Nanobody variants against a Bacteroidota HD domain-containing protein

The target was an HD domain-containing protein from Bacteroidota. Its binding site spanned helices and adjoining loops, with aromatic and aliphatic side chains alongside several charged ones.

Target sequence: MSFRKLKVFIIQKLQSEIPQTLSYHGVHHTLEVLEVCNQYIKRLKIAKREAELLRTAALLHDTGFIWTYTKHEERGVSFAREILPDWGFHENEIDRISKMILATRIPQKPQNLLEEILCDADLDYLGTNRFYTIGSTLYRELLTFKLIDNEDSWDKIQINFLSHHRYHTKYGKKYREPQKRHNLETIFRRKGFQKEDIESDL

Starting binder, a 118-residue nanobody (VHH): EVQLVESGGGLVQPGGSLTLSCAASGSDLSMFDMAWYRQAPGKKRELVAGIGGEGGTEYADSVKGRFTISRDNAKNSVYLQMNSLRAEDTAVYYCAVEISVLSGSHHWGQGTLVTVSS

Modelled complex:
Amino acid sequence: MSFRKLKVFIIQKLQSEIPQTLSYHGVHHTLEVLEVCNQYIKRLKIAKREAELLRTAALLHDTGFIWTYTKHEERGVSFAREILPDWGFHENEIDRISKMILATRIPQKPQNLLEEILCDADLDYLGTNRFYTIGSTLYRELLTFKLIDNEDSWDKIQINFLSHHRYHTKYGKKYREPQKRHNLETIFRRKGFQKEDIESDL
Amino acid sequence: EVQLVESGGGLVQPGGSLTLSCAASGSDLSMFDMAWYRQAPGKKRELVAGIGGEGGTEYADSVKGRFTISRDNAKNSVYLQMNSLRAEDTAVYYCAVEISVLSGSHHWGQGTLVTVSS
């Protein structure tokens, strides 16, 4: 089976079955993560089969949101294990894809280069000038579930997350961490929060 | 904002039973894992039992076989049946919903005290 056919199948499933209230975790996020993975594959000259495993993991990493918000990574692995044998993946390859999907769970603890790439791709926006645009979609998603109620609560969550997150790849450390630091400092300056206030509230 | 309200705590003798209830309001939490945590004096808050939206459950080793977690999505509620209670089960019990996209983030109830004493 070709990756192109697998991509069509999965994208159609996400389009039809992902809850429409997920303004961040929609099909567009999966496509964005896949595109960032393709950039890493080219940049790092990832071998053909390894690249296919990475692209497959990127394509599947958020499928769990069809069924659950909590622990969607584990549910997505269950789905991946169900379908990937029919798409020509061997058991050891399915295990590797599954570990890449699980590595995206926060806090991210990737164990190898492919896992690092997917983790950095999943959170690429944190270290870009699209931080506020893309971040606002996650804010709206959480507001829809009424799990937060205002921007101050959201800013505290973001500050805590950004303070503890670190990019894993050499590229992410060199080219994404500086902008991520700037984005974090901008939130601090705008709101006047102290580090102690954020840690104690969360 | 979602609110989690626990009830059913109290004083009970060793070997006794209690049922804790947690009513959620403000949002449908059927796609979220819900859990009971407890905190004894001087200790860190620890997971007691968790239940997923699809019904999967997990338990701390210390309560396995004695406690049962359940949920009723139509009532937006989760329950903890506690049997064969021991003095070491004395704690404030908290209902929680896990927001997995933000690592370790939880939305907490106010807690209900369970005291197991002769």

All structures and binding outcomes here were computed rather than measured. Numbering runs sequentially along each chain, not by an antibody scheme.

In the starting model, the binder's CDR1 lay against target W67 to K71 and F145 to L147. CDR2 formed a salt bridge with target R75, while CDR3 touched both stretches and reached target I157. Each variant was built on the running best and compared with it.

S27I+S103N brought a large predicted loss in binding. Binder S27, in CDR1, had hydrogen-bonded to the backbone of target F145, while S103, in CDR3, only grazed target I106. The variant could not be placed reliably on the target. Isoleucine's lack of a hydroxyl was a plausible cause, but neither mutation was tried alone.

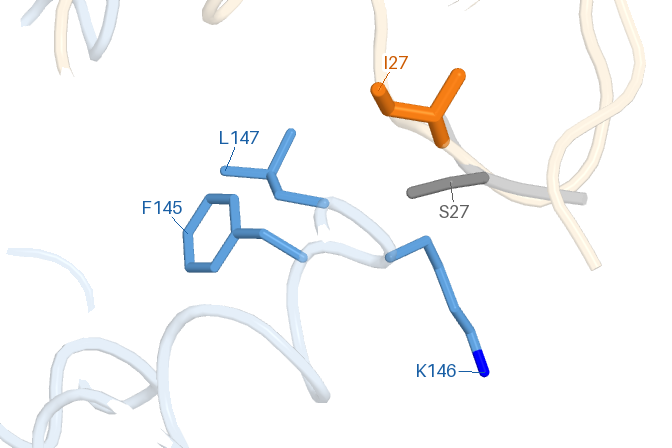
Binder S27I beside target F145, K146 and L147, with the old side chain gray, the new one orange and target residues blue. These views use one predicted model apiece and draw its polar contacts as dashes; the text counts only contacts that most of the models share.

Introducing S27V+M31A greatly decreased predicted affinity, leaving no dependable complex. Valine removed the same hydroxyl, and alanine cut back a CDR1 methionine that had rested against target P19, W67 and T68. Either loss could have been responsible.

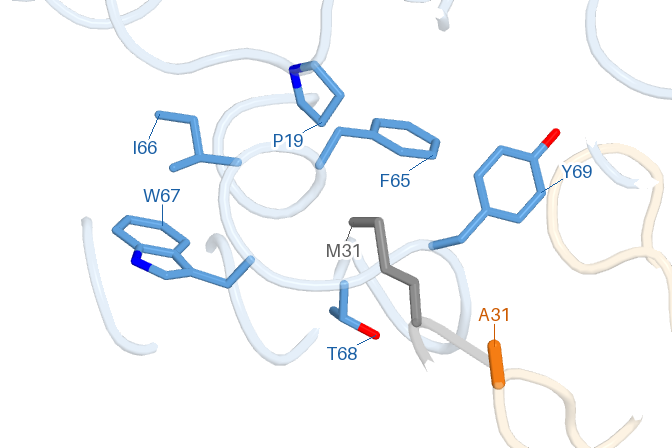
Binder M31A near target P19, W67, T68 and Y69.

In the model, F32V appeared to leave the nanobody far worse at binding. The CDR1 phenylalanine had nestled against target Y69, F145 and L147, and no convincing arrangement emerged without it. Valine was probably too small to span this hydrophobic patch.

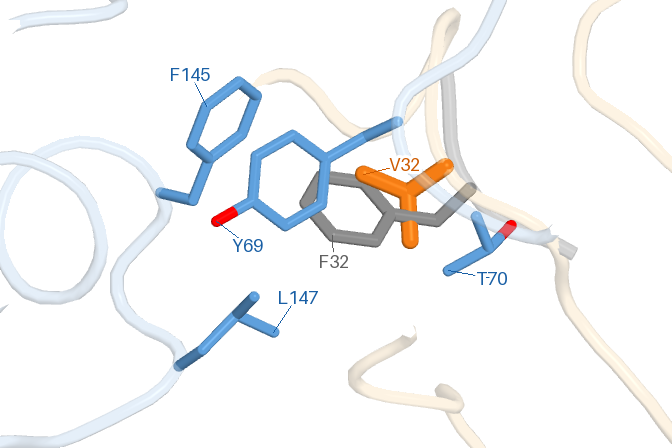
Binder F32V with target Y69, F145 and L147.

For S27F+S100F, the computed consequence was a large loss in binding. Binder S100, in CDR3, had touched target T70 and hydrogen-bonded to the K71 backbone. Both mutations exchanged a small hydrogen-bonding residue for a bulky ring, but their effects could not be separated, and the binder's placement became uncertain.

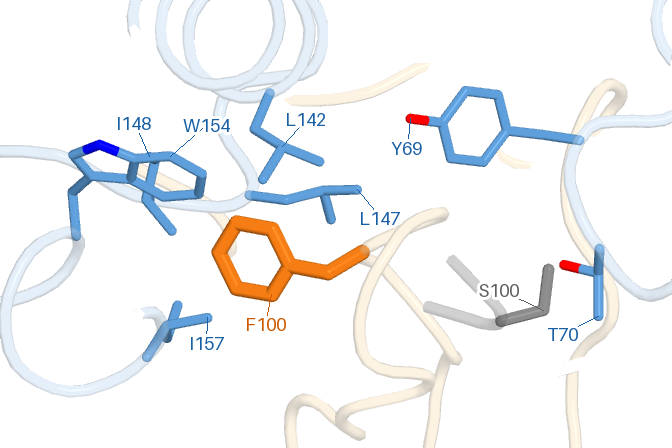
Binder S100F, laid onto the earlier design's pose, near target Y69, T70, L142 and L147.

Introducing S27T+F32M sharply lowered expected affinity, again without a reliable complex. Threonine kept a hydroxyl and methionine remained hydrophobic, which suggested that shape mattered as well as chemical class at one or both positions.

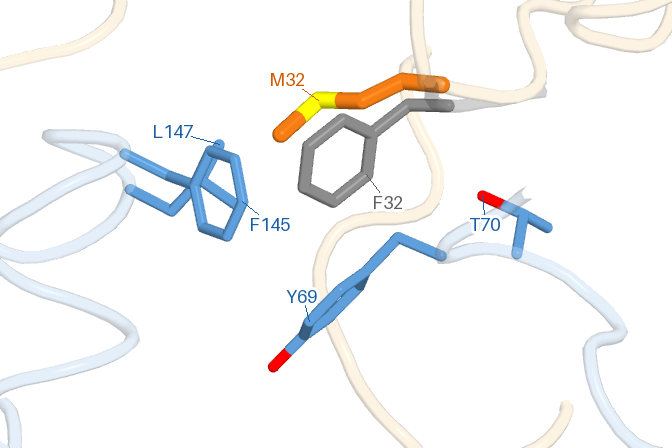
Binder F32M, laid onto the earlier design's pose, beside target Y69, F145 and L147.

S103G appeared to make the modelled nanobody better at binding, and it became the running best. Like serine, glycine only brushed target I106. Nearby, however, binder V101 gained contact with target L142, and binder L102 with target L138 and W154, although binder S100 lost its hydrogen bond to target K71. Glycine's backbone freedom may have let CDR3 settle against these hydrophobic helical residues.

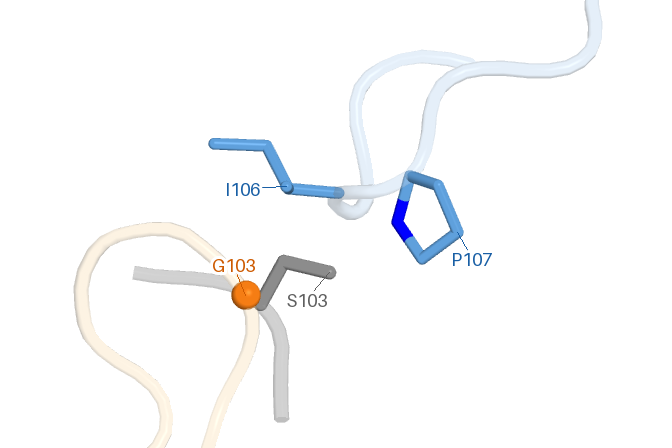
Binder S103G beside target I106 and P107.

G26A+F32R produced a large predicted loss, with no trustworthy binding geometry. The backbone of binder G26, in CDR1, had hydrogen-bonded to target K146, and alanine may have restricted it. Arginine would also have brought a charge to the hydrophobic patch around target F145.

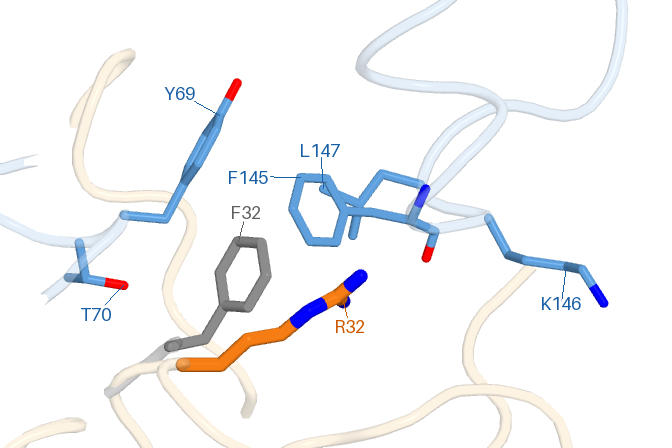
Binder F32R, laid onto the earlier design's pose, near target Y69, F145, K146 and L147.

Introducing V101L left predicted affinity about unchanged, and it was not kept. This CDR3 side chain stayed against target Y69 but exchanged L142 for H25, while binder S100 switched its hydrogen bond from the backbone of target Y69 to that of K71. The exchanges seemed to balance.

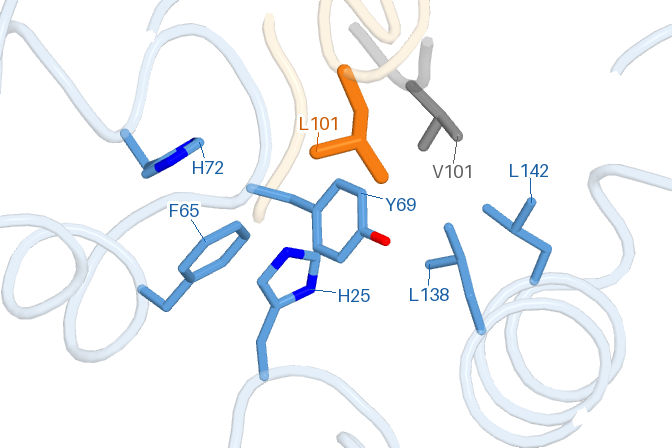
Binder V101L among target H25, Y69 and L142.

In the model, D33S left the nanobody about as good at binding as before. This CDR1 position lost its salt bridge to target K71 but retained its packing and backbone hydrogen bond with T70, and binder V2 gained contact with target L147. The salt bridge therefore seemed dispensable, though the running best kept D33.

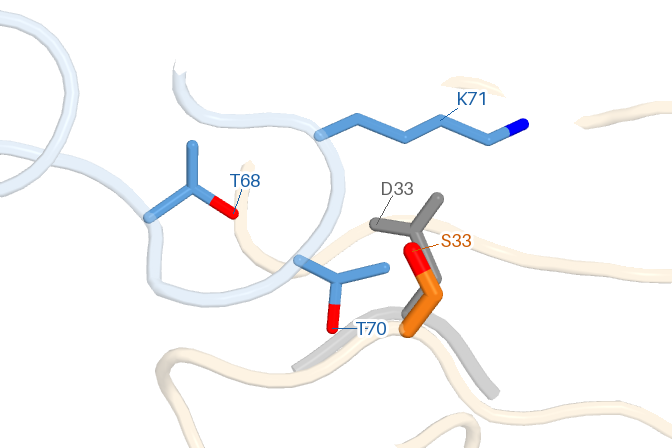
Binder D33S beside target T70 and K71.

The predicted consequence of V101E was a loss in binding. Glutamate lay against target H25 and Y69, much as leucine had. Binder S100 lost its hydrogen bond to target Y69, and binder M31 gained a backbone bond with target T70. Since leucine was tolerated, the likely cost was placing a charge in largely nonpolar surroundings.

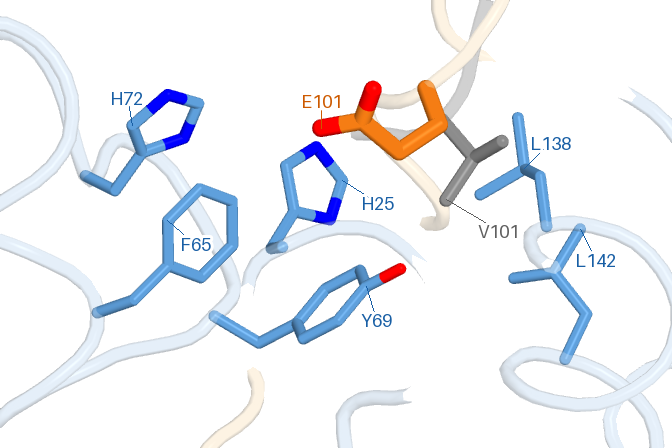
Binder V101E among target H25, Y69 and L142.

Introducing V101I made little difference to computed affinity, so valine stayed. Isoleucine kept contact with target Y69 and touched L138 in place of L142, consistent with a position that accepted several aliphatic shapes.

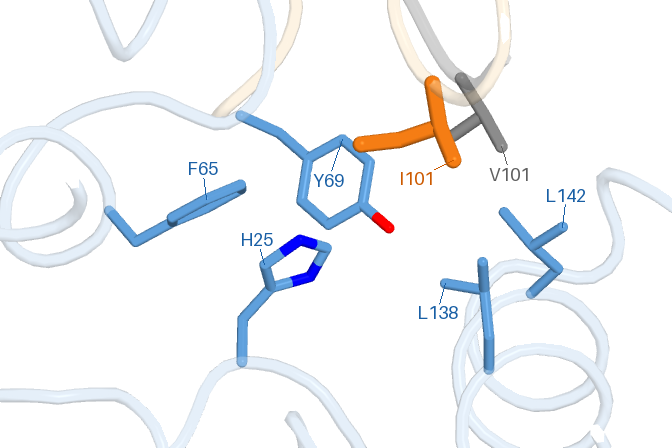
Binder V101I with target Y69, L138 and L142.

D28N+M31Y appeared to leave modelled binding no better or worse, and neither was kept. In CDR1, D28 had only skimmed target F145, and asparagine made no consistent contact. Tyrosine preserved methionine's contacts, added packing against target L22, F65, W67, Y69 and F145, and hydrogen-bonded to the F65 backbone. The contacts did not explain why this broader footprint brought no gain.

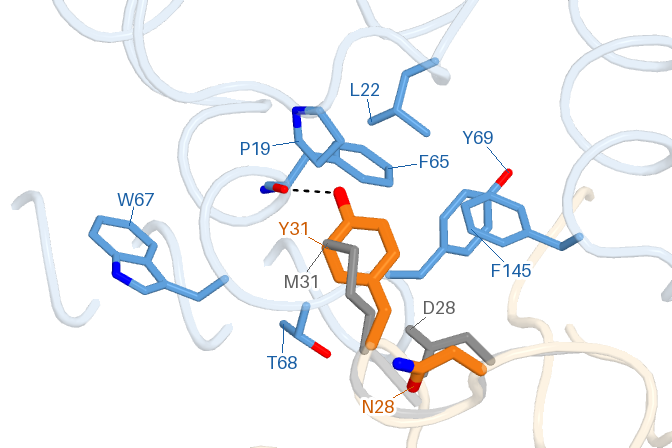
Binder D28N+M31Y near target P19, L22, F65, W67 and F145.

M31T led to a loss in predicted binding. Threonine retained the backbone hydrogen bonds to target T68 and Y69 and added another to T70, but no longer reached P19. Methionine and tyrosine both touched that proline, suggesting that side-chain reach mattered.

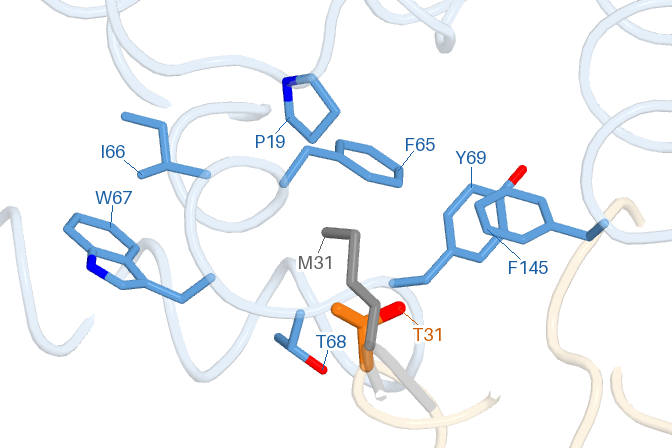
Binder M31T beside target P19, T68 and Y69.

Introducing I99V+S100E increased predicted affinity, and both CDR3 mutations joined S103G in the running best. Valine maintained contact with target L147. Serine had hydrogen-bonded to the backbone of target Y69, whereas glutamate lay against T70, bonded to the K71 backbone and formed a salt bridge with R105. Binder E98 stopped packing against target T70. The new charge pair plausibly helped, but S100E was never tried alone.

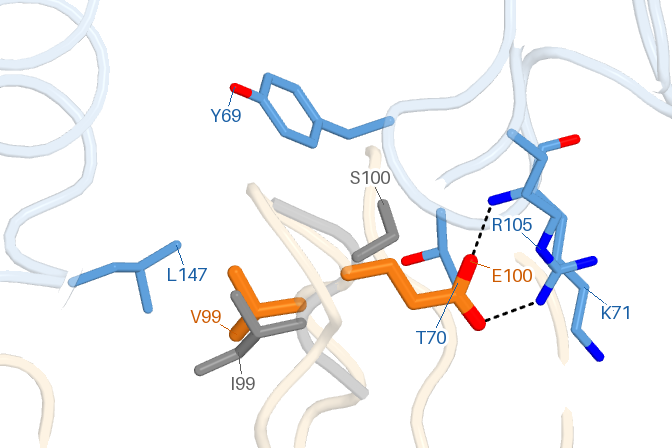
Binder I99V+S100E with target T70, K71, R105 and L147.

In the model, D28K+F32R left the nanobody far worse at binding, without a credible docked position. Lysine reversed a charge at the fringe of the interface, while arginine replaced the ring against target Y69, F145 and L147. Given the F32V result, losing that ring was the likelier cause.

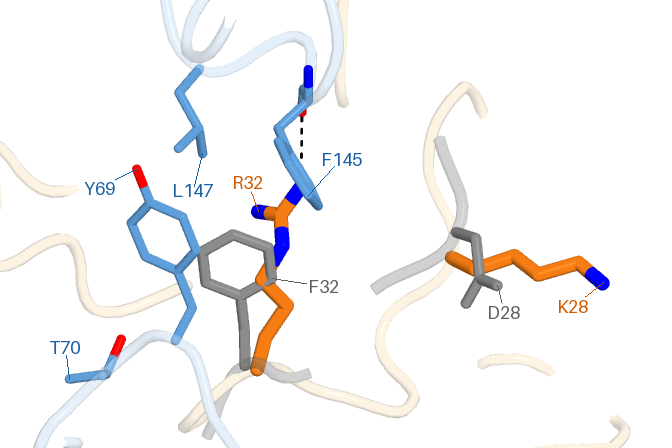
Binder D28K+F32R near target Y69, F145 and L147.

G53A yielded a predicted gain in binding and was carried into the running best. The CDR2 glycine had made no lasting target contact, whereas alanine rested against target T68. Its methyl group probably filled a small gap and may also have steadied the loop.

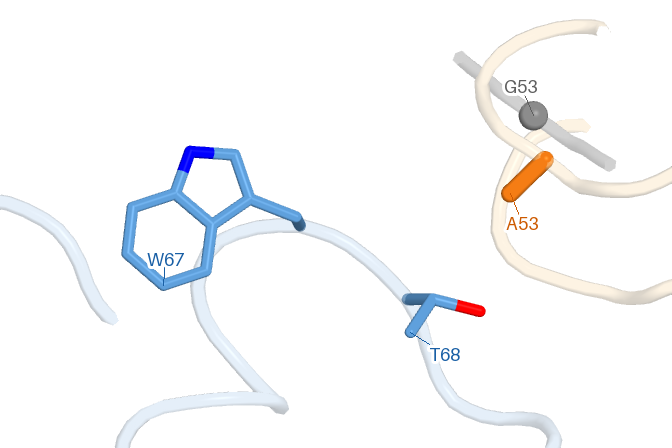
Binder G53A beside target W67 and T68.

Introducing V99I, which restored the starting residue, decreased predicted affinity, so valine stayed. Both side chains touched target L147, but with isoleucine, binder H107 lost its packing against L147 and its hydrogen bond to that residue's backbone. The smaller valine may have left room for the histidine.

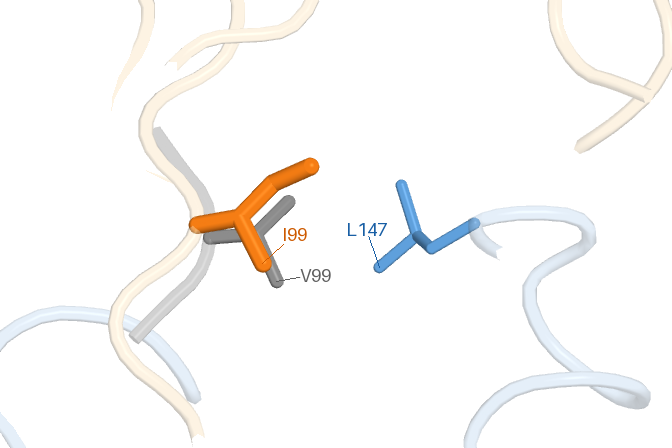
Binder V99I beside target L147.

The best design overall carried G53A+I99V+S100E+S103G. It was predicted to bind far better than the start, with a confidently modelled interface.

Final sequence: EVQLVESGGGLVQPGGSLTLSCAASGSDLSMFDMAWYRQAPGKKRELVAGIGAEGGTEYADSVKGRFTISRDNAKNSVYLQMNSLRAEDTAVYYCAVEVEVLGGSHHWGQGTLVTVSS

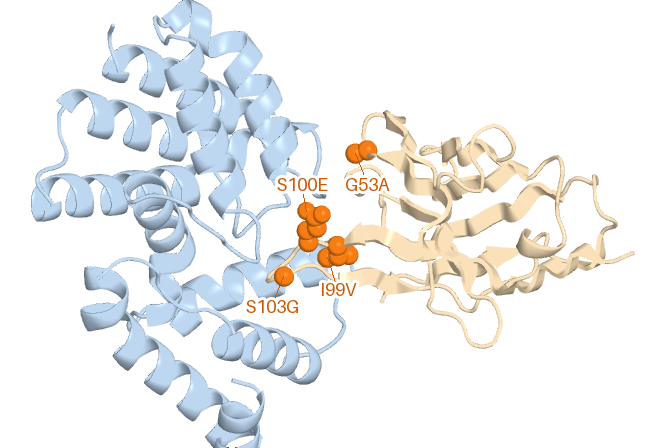
The final complex, with the target pale blue, the binder pale orange and side chains that differ from the start as orange spheres.

Against this target, the predictions favored phenylalanine at binder position 32, facing target Y69, F145 and L147, and a large side chain at 31 that reached target P19. They also favored alanine at binder 53, against target T68. In CDR3, they preferred valine to isoleucine at 99, an aliphatic residue at 101 and glycine at 103, with binder L102 ending up against target L138, W154, I157 and F161. Glutamate at binder 100, favored together with V99, paired with target R105 despite lying near the like charge of target E73.

The predictions argued against replacing binder F32, shortening M31 or placing a negative charge at 101. They also made serine the safer choice at binder 27, beside the target F145 backbone, although every replacement there came with a second mutation.